Designing a nanobody against eukaryotic translation initiation factor 2 subunit beta

The target, from Streptophytina: MKPPQVLREGTKKTIFVNFMDLCKTMHRQAEHVMAFLLAELGTTGSRDGQQRLICKGRFLPKVFEGVLRRYMTEYVMCVGCKSSDDILSKENRMFFLRCQQCGSARSVAPIKAGFVARIEKA

The starting nanobody, numbered sequentially like the target: QVQLVQSGGGLVQAGGSLRLSCAASVRLDSLLIVGWYRQAPGKQRELVADIFGDEPLYYADSGKGRFTISRDNAKNTVYLQMNRLKPEDTAVYYCHALVWGTSSNRAWGQGTQVTVSS

Computed backbone of the complex, before any changes:
């Protein structure tokens, strides 16, 4: 129904089912999106063998939508023309957002540390 | 391949209203962000408004308060309602979408002329 599909696993975990599809559509590395989501949710998490994002804690779909809207604003929208039609690239140790509409490029802020992303195989 | 088919443009007098439609060849929940861009003669194409999920993400200042983006999941259609139109709103309007989980992750509509006469 909506782009984010979120399920609960028991009482203590939340699963972002289509997390990788989101990352691919936005042309964003999963580690970058995951680090932002976990920092904003104030929790820890990992990807499972099906590449779903498993978050510790109980989060409603609207919470994920709100965090994703902030990600779009900070790391997807062009500062000048506000288009989401852009590409995030890594050059050396820096990330650059390059707009496909106006051609402008900017460096983007690193995500504050505090959470460790983990990848678990099925 | 996702196709976006636009309709609803045309000639209108200043102060009038138009509703642009963008029909998708797939279910709207296969679209991540849908937006409307416009390009006036001699100007760069600019984003007018877009929608993420069921809620608007951005409105350009030039149309803020006058333009409303919305979606109808049953019709696989996104709308741009444009009220109190001004001659400076004259442009070709393009629908654009980012598409979930596909290598062809972007689609553009064919363009719709909007002309606002004074």
């Amino acid at each position: 129904m909506k782009p984010p599909q979120v399920l609960r696993e028991g009482t203590k975990k939340t699963i972002f089912v289509n997390f990788m599809d989101l990352c691919k559509t936005m042309h964003r590395q999963a580690e970058h999106v995951m680090a932002f989501l976990l920092a904003e949710l104030g929790t820890t998490g990992s990807r499972d063998g099906q590449q779903r994002l498993i978050c510790k804690g109980r989060f409603l779909p609207k919470v994920f939508e709100g965090v994703l809207r902030r990600y779009m604003t900070e790391y997807v929208m062009c500062v000048g023309c506000k288009s989401s039609d852009d590409i995030l690239s890594k050059e050396n140790r820096m990330f650059f957002l390059r707009c496909q509409q106006c051609g402008s490029a900017r460096s983007v802020a690193p995500i504050k540390a505090g959470f460790v992303a983990r990848i678990e195989k099925a | 391949q996702v196709q976006l088919v636009q309709s609803g443009g045309g000639l209108v007098q200043a102060g009038g209203s138009l509703r642009l439609s963008c029909a998708a060849s797939v279910r709207l929940d296969s679209l991540l962000i849908v937006g409307w861009y416009r390009q006036a003669p001699g100007k760069q194409r600019e984003l007018v408004a877009d929608i993420f999920g069921d809620e608007p993400l951005y409105y350009a200042d030039s149309g803020k308060g006058r333009f409303t983006i919305s979606r109808d999941n049953a019709k696989n259609t996104v709308y741009l309602q444009m009220n109190r139109l001004k001659p400076e709103d004259t442009a070709v309007y393009y629908c654009h979408a980012l598409v979930w989980g596909t290598s062809s992750n972007r689609a553009w509509g064919q363009g719709t002329q909007v002309t606002v006469s004074s």

All structures and binding outcomes here are computed predictions, not measurements.

What does D54S/W100D do to the starting nanobody? Predicted binding is greatly improved, and both mutations are kept. In CDR2, Asp54 had no steady contact, whereas Ser54 hydrogen-bonds to the target's Glu65. In CDR3, Trp100 lay against target Pro3, Asp21 and Leu22, while the smaller, polar Asp100 meets Thr25 and His27. The pose also shifts, pairing the backbone of binder Asp29 with target Met1 and Lys2, so neither mutation can take sole credit.

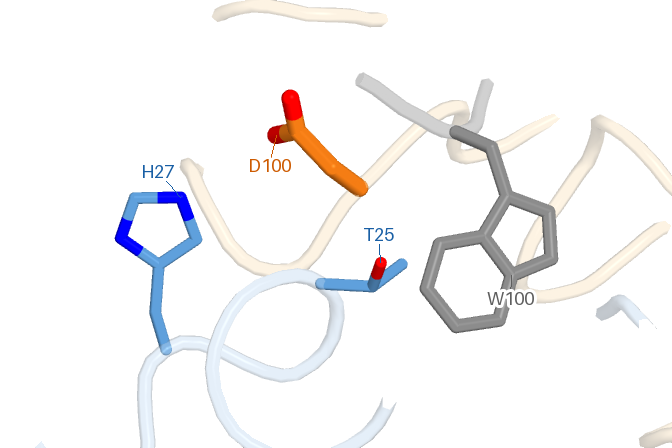
W100D near target Thr25 and His27, with the old binder laid onto the new pose, the old side chain gray, the new one orange and target residues blue. Throughout, dashed lines are the polar contacts of just the one model drawn; the discussion ignores those that don't recur across predictions.

How does E55Y/P56D in CDR2 fare? It is predicted to weaken binding and is dropped. Glu55 rested on target Arg69, which Pro56 only grazed. Tyr55 now reaches Pro3, Pro61, Lys62 and Glu65, and Asp56 forms a salt bridge with Arg69. However, the pose moves and binder Ile33 loses target Met72, among other losses that may outweigh the gains.

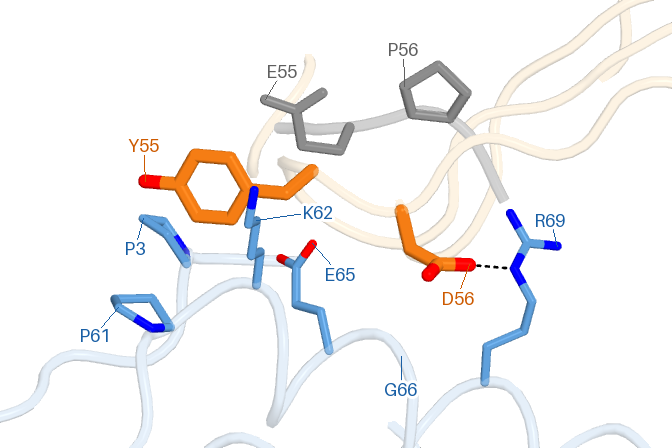
E55Y/P56D with target Pro3, Pro61, Lys62, Glu65, Gly66 and Arg69, the old binder laid onto the new pose.

What about D29F/F52Q? Predicted binding is sharply reduced, with no reliable pose, so the best design so far stands. Asp29 in CDR1 held the start of the target chain, and Phe52 in CDR2 sat against target Met1, Leu68, Arg69 and Met72. Polar glutamine may suit that largely greasy patch poorly, though either mutation could be responsible.

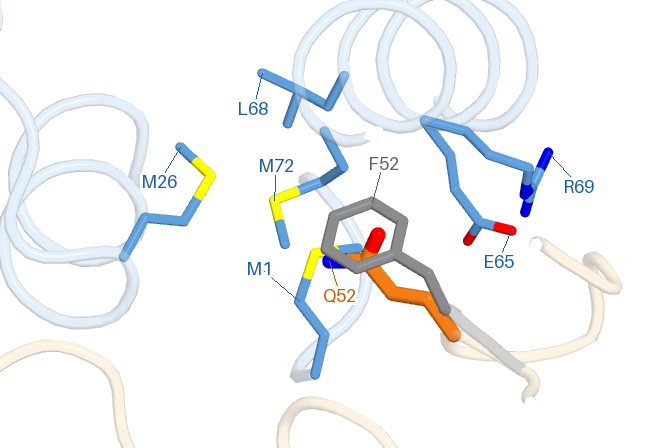
F52Q laid onto the earlier pose, near target Met1, Leu68, Arg69 and Met72.

What happens with F52I/G53E? The pair is predicted to destabilize the complex severely and is discarded. No dependable pose emerges. Isoleucine is hydrophobic but lacks the broad ring of Phe52, and Glu53 puts bulk and negative charge where glycine just brushed target Met1, Glu65 and Arg69.

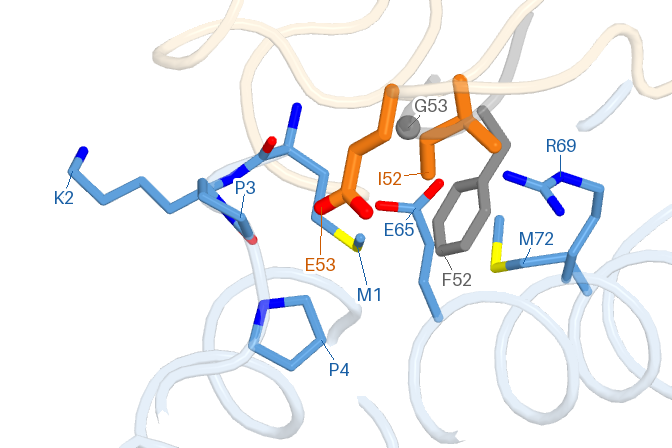
F52I/G53E laid onto the earlier pose, near target Met1, Glu65, Arg69 and Met72.

How does the complex respond to S30D/S103G? Predicted binding is improved, making this the best design so far. Ser30 in CDR1 had no lasting partner, but Asp30 forms a salt bridge with target Lys2. In CDR3, Gly103 gives up serine's hydrogen bond to target Asp85, while framework Tyr37 gains contacts with target Ser83 and Gln101. The new charge pair is a plausible source of the gain.

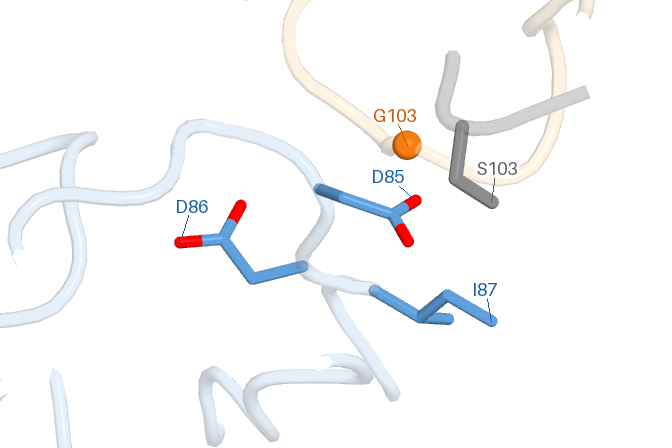
S103G beside target Asp85, Asp86 and Ile87.

What follows from S54G/E55R? The mutations are predicted to weaken binding greatly and are not kept. Gly54 loses both of serine's hydrogen bonds to target Glu65. Arg55 still touches target Arg69, but places a positive charge beside it where glutamate offered a negative one, so repulsion probably contributes.

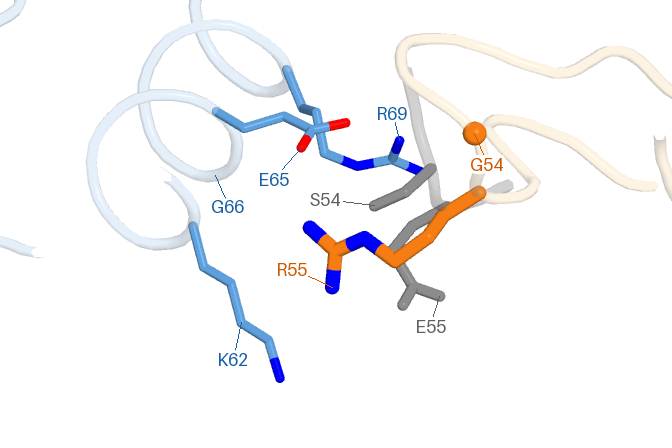
S54G/E55R with target Lys62, Glu65, Gly66 and Arg69.

Where does F52Y/H96K lead? Predicted binding is heavily reduced, and the pair is rejected. Tyrosine adds a hydroxyl to the ring that lay against target Leu68 and Met72, and lysine replaces a CDR3 histidine that hydrogen-bonded to target Asp85. Lysine might seem a good partner for aspartate, but the model finds no convincing pose in which to judge it.

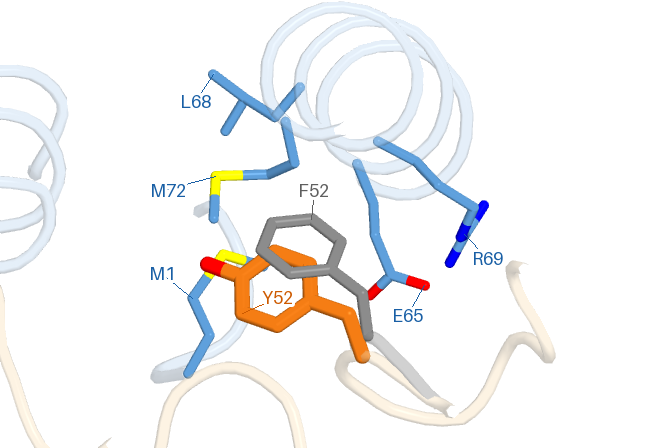
F52Y laid onto the earlier pose, near target Met1, Leu68, Arg69 and Met72.

And F52V/G101Y? This design is predicted to destabilize the complex greatly and is set aside, again without a trustworthy pose. Valine offers much less surface than Phe52 did. Gly101 in CDR3 made backbone hydrogen bonds to target Thr25 and Arg28, a close approach that may leave no room for tyrosine.

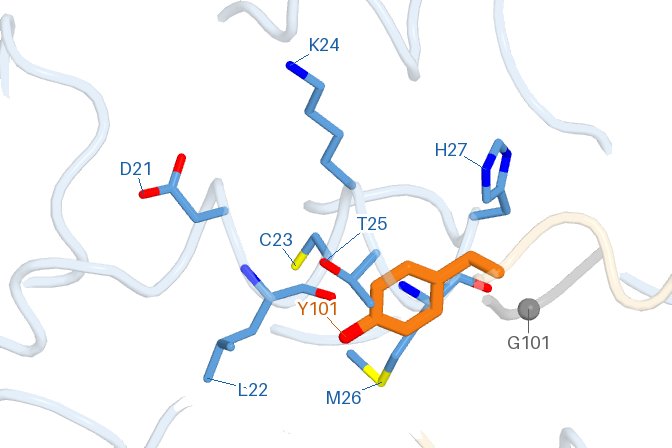
G101Y laid onto the earlier pose, beside target residues Asp21 through His27.

What is the effect of D30Y/I33L in CDR1? Predicted binding is much reduced, so neither mutation stays. Tyr30 touches target Lys2 but cannot form aspartate's salt bridge. Leu33 keeps isoleucine's contact with target Met72 and loses the one with Ser84. Farther away, binder His96 lets go of target Asp85, so the cost may be spread across the interface.

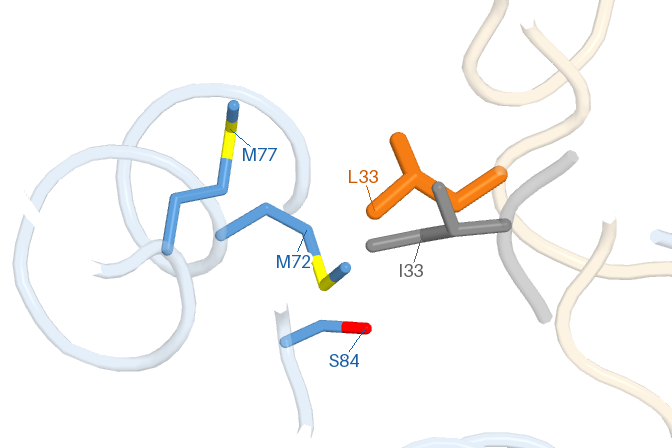
I33L with target Met72, Met77 and Ser84.

How does F52L/G103S compare? It is predicted to weaken binding and is not adopted. Leu52 retains target Met1, Arg69 and Met72 but misses Leu68, consistent with a need for phenylalanine's reach. Ser103 regains the hydrogen bond to target Asp85 that glycine lacked, while binder His96 loses its own.

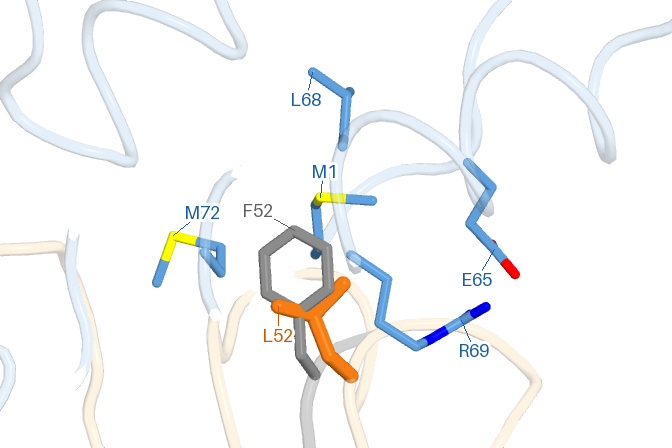
F52L with target Met1, Glu65, Leu68, Arg69 and Met72.

What comes of S54D/L57I in CDR2? Predicted binding is essentially unchanged, and the best design so far remains. Asp54 keeps the backbone hydrogen bond to target Glu65 but trades serine's side-chain bond for a pairing of like charges. Ile57 lies against target Arg69 and Met77 just as leucine did. Serine therefore seems dispensable at 54, unless the two effects cancel.

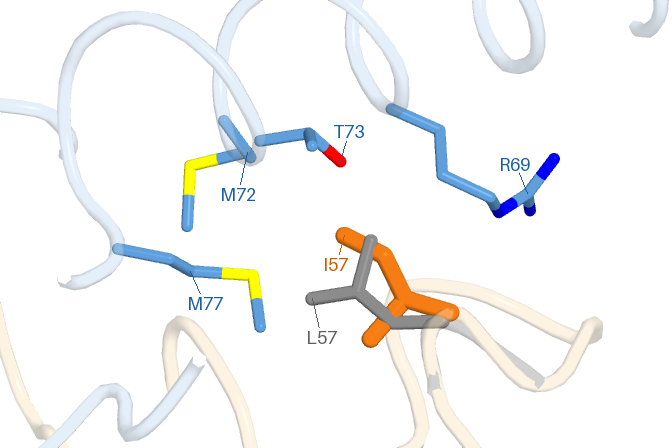
L57I with target Arg69, Met72, Thr73 and Met77.

What does I33L/D100E bring? Predicted binding is reduced, and the mutations are left behind. The longer Glu100 adds a hydrogen bond to target His27, which aspartate simply rested against, but Leu33 again loses target Ser84. The bond from binder His96 to target Asp85 disappears, as do framework contacts from Tyr37 and Arg45 to target Gln101. One new bond apparently cannot repay these losses.

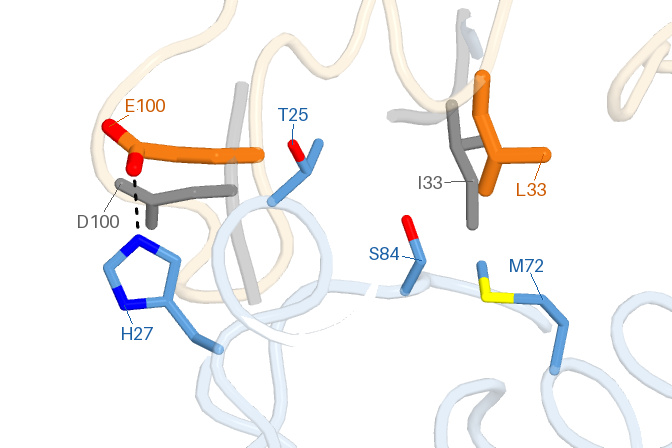
I33L/D100E with target Thr25, His27, Met72 and Ser84.

What happens under L32P/R106E? The pair is predicted to weaken binding drastically and is dropped, with no credible pose found. Leu32 in CDR1 touched target Met1, Met26 and Met72, and proline may distort that loop. Arg106 in CDR3 formed a salt bridge with target Asp85, which glutamate would be expected to repel.

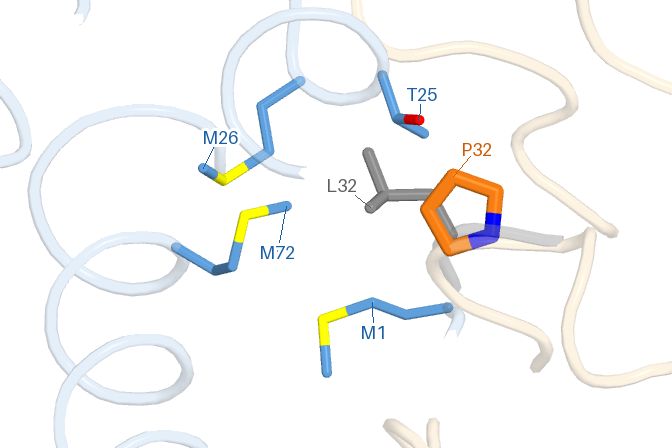
L32P laid onto the earlier pose, near target Met1, Thr25, Met26 and Met72.

How does L98I/V99I in CDR3 turn out? It is predicted to stabilize the complex and becomes the best design so far. Leu98 only skimmed target Val76 and Ser84, whereas Ile98 settles against Ser84 and Asp85. Ile99, like valine, hardly meets target Thr25. This suggests a better fit at 98, although other contacts shift too and neither mutation is tested alone.

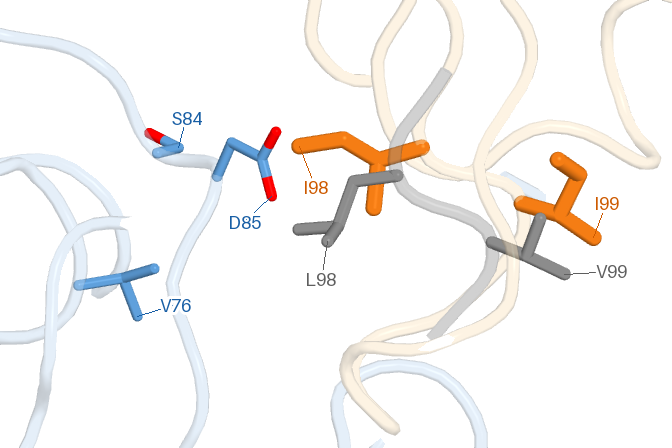
L98I/V99I with target Val76, Ser84 and Asp85.

What does I33N/F52G do? Predicted binding is greatly reduced, with no reliable pose, and the design is discarded. Both original side chains lay against target Met72. A polar asparagine and a glycine with no side chain probably leave that hydrophobic surface poorly covered.

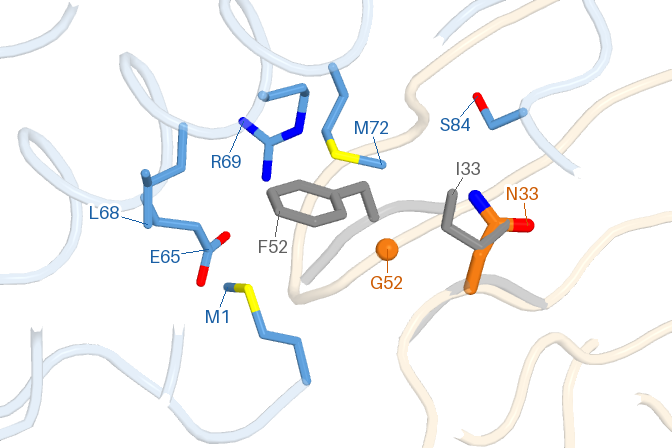
I33N/F52G laid onto the earlier pose, near target Met1, Leu68, Arg69, Met72 and Ser84.

What about S54D/D100W? It is predicted to destabilize the complex strongly and is not kept. Asp54 again sits near the like charge of target Glu65. Trp100 touches target Thr25 and His27, where aspartate now touched only Thr25. Since S54D was tolerated alongside L57I, tryptophan is the likelier cause, though its contacts do not show why.

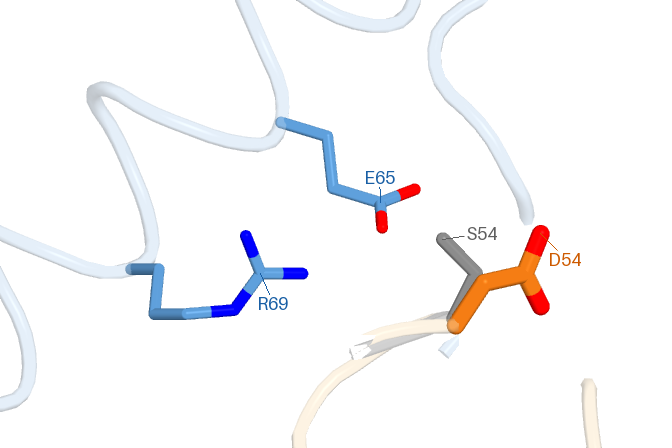
S54D with target Glu65 and Arg69.

The best design overall carries S30D/D54S/L98I/V99I/W100D/S103G, and its predicted binding is greatly improved over the start: QVQLVQSGGGLVQAGGSLRLSCAASVRLDDLLIVGWYRQAPGKQRELVADIFGSEPLYYADSGKGRFTISRDNAKNTVYLQMNRLKPEDTAVYYCHAIIDGTGSNRAWGQGTQVTVSS

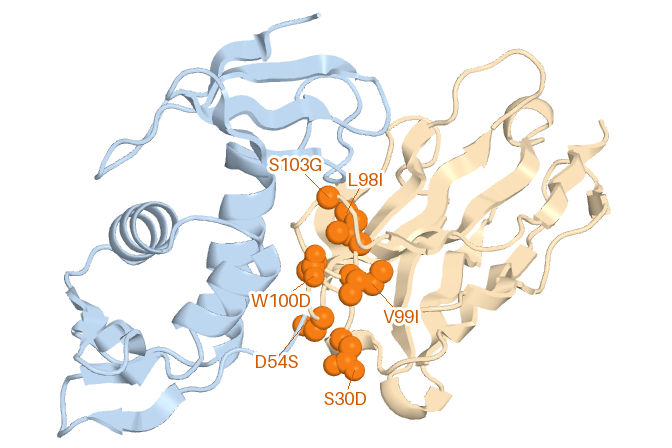
The final complex, with the target pale blue, the binder pale orange and the side chains that differ from the start as orange spheres.

The predictions favor hydrophobic cover for the target's Met1, Met26, Leu68, Met72 and Met77, supplied by binder Leu32, Ile33, Phe52 and Leu57. Phenylalanine looks especially valuable at 52: every design replacing it fares worse, although each carries a second mutation. Position 57 appears to accept either leucine or isoleucine.

Around this patch, the predictions favor backbone pairing from binder Asp29 and Leu31 to the start of the target chain, aspartate at 30 for target Lys2, and glutamate at 55 beside target Arg69. In CDR3, they favor His96, Ile98 and Arg106 around target Asp85, and the small Asp100 and Gly101 against target Thr25. They argue against bulky rings at 100 and 101, proline at 32, a positive charge facing Arg69 and a negative one facing Asp85. New contacts do not reliably improve predicted binding when established ones are lost.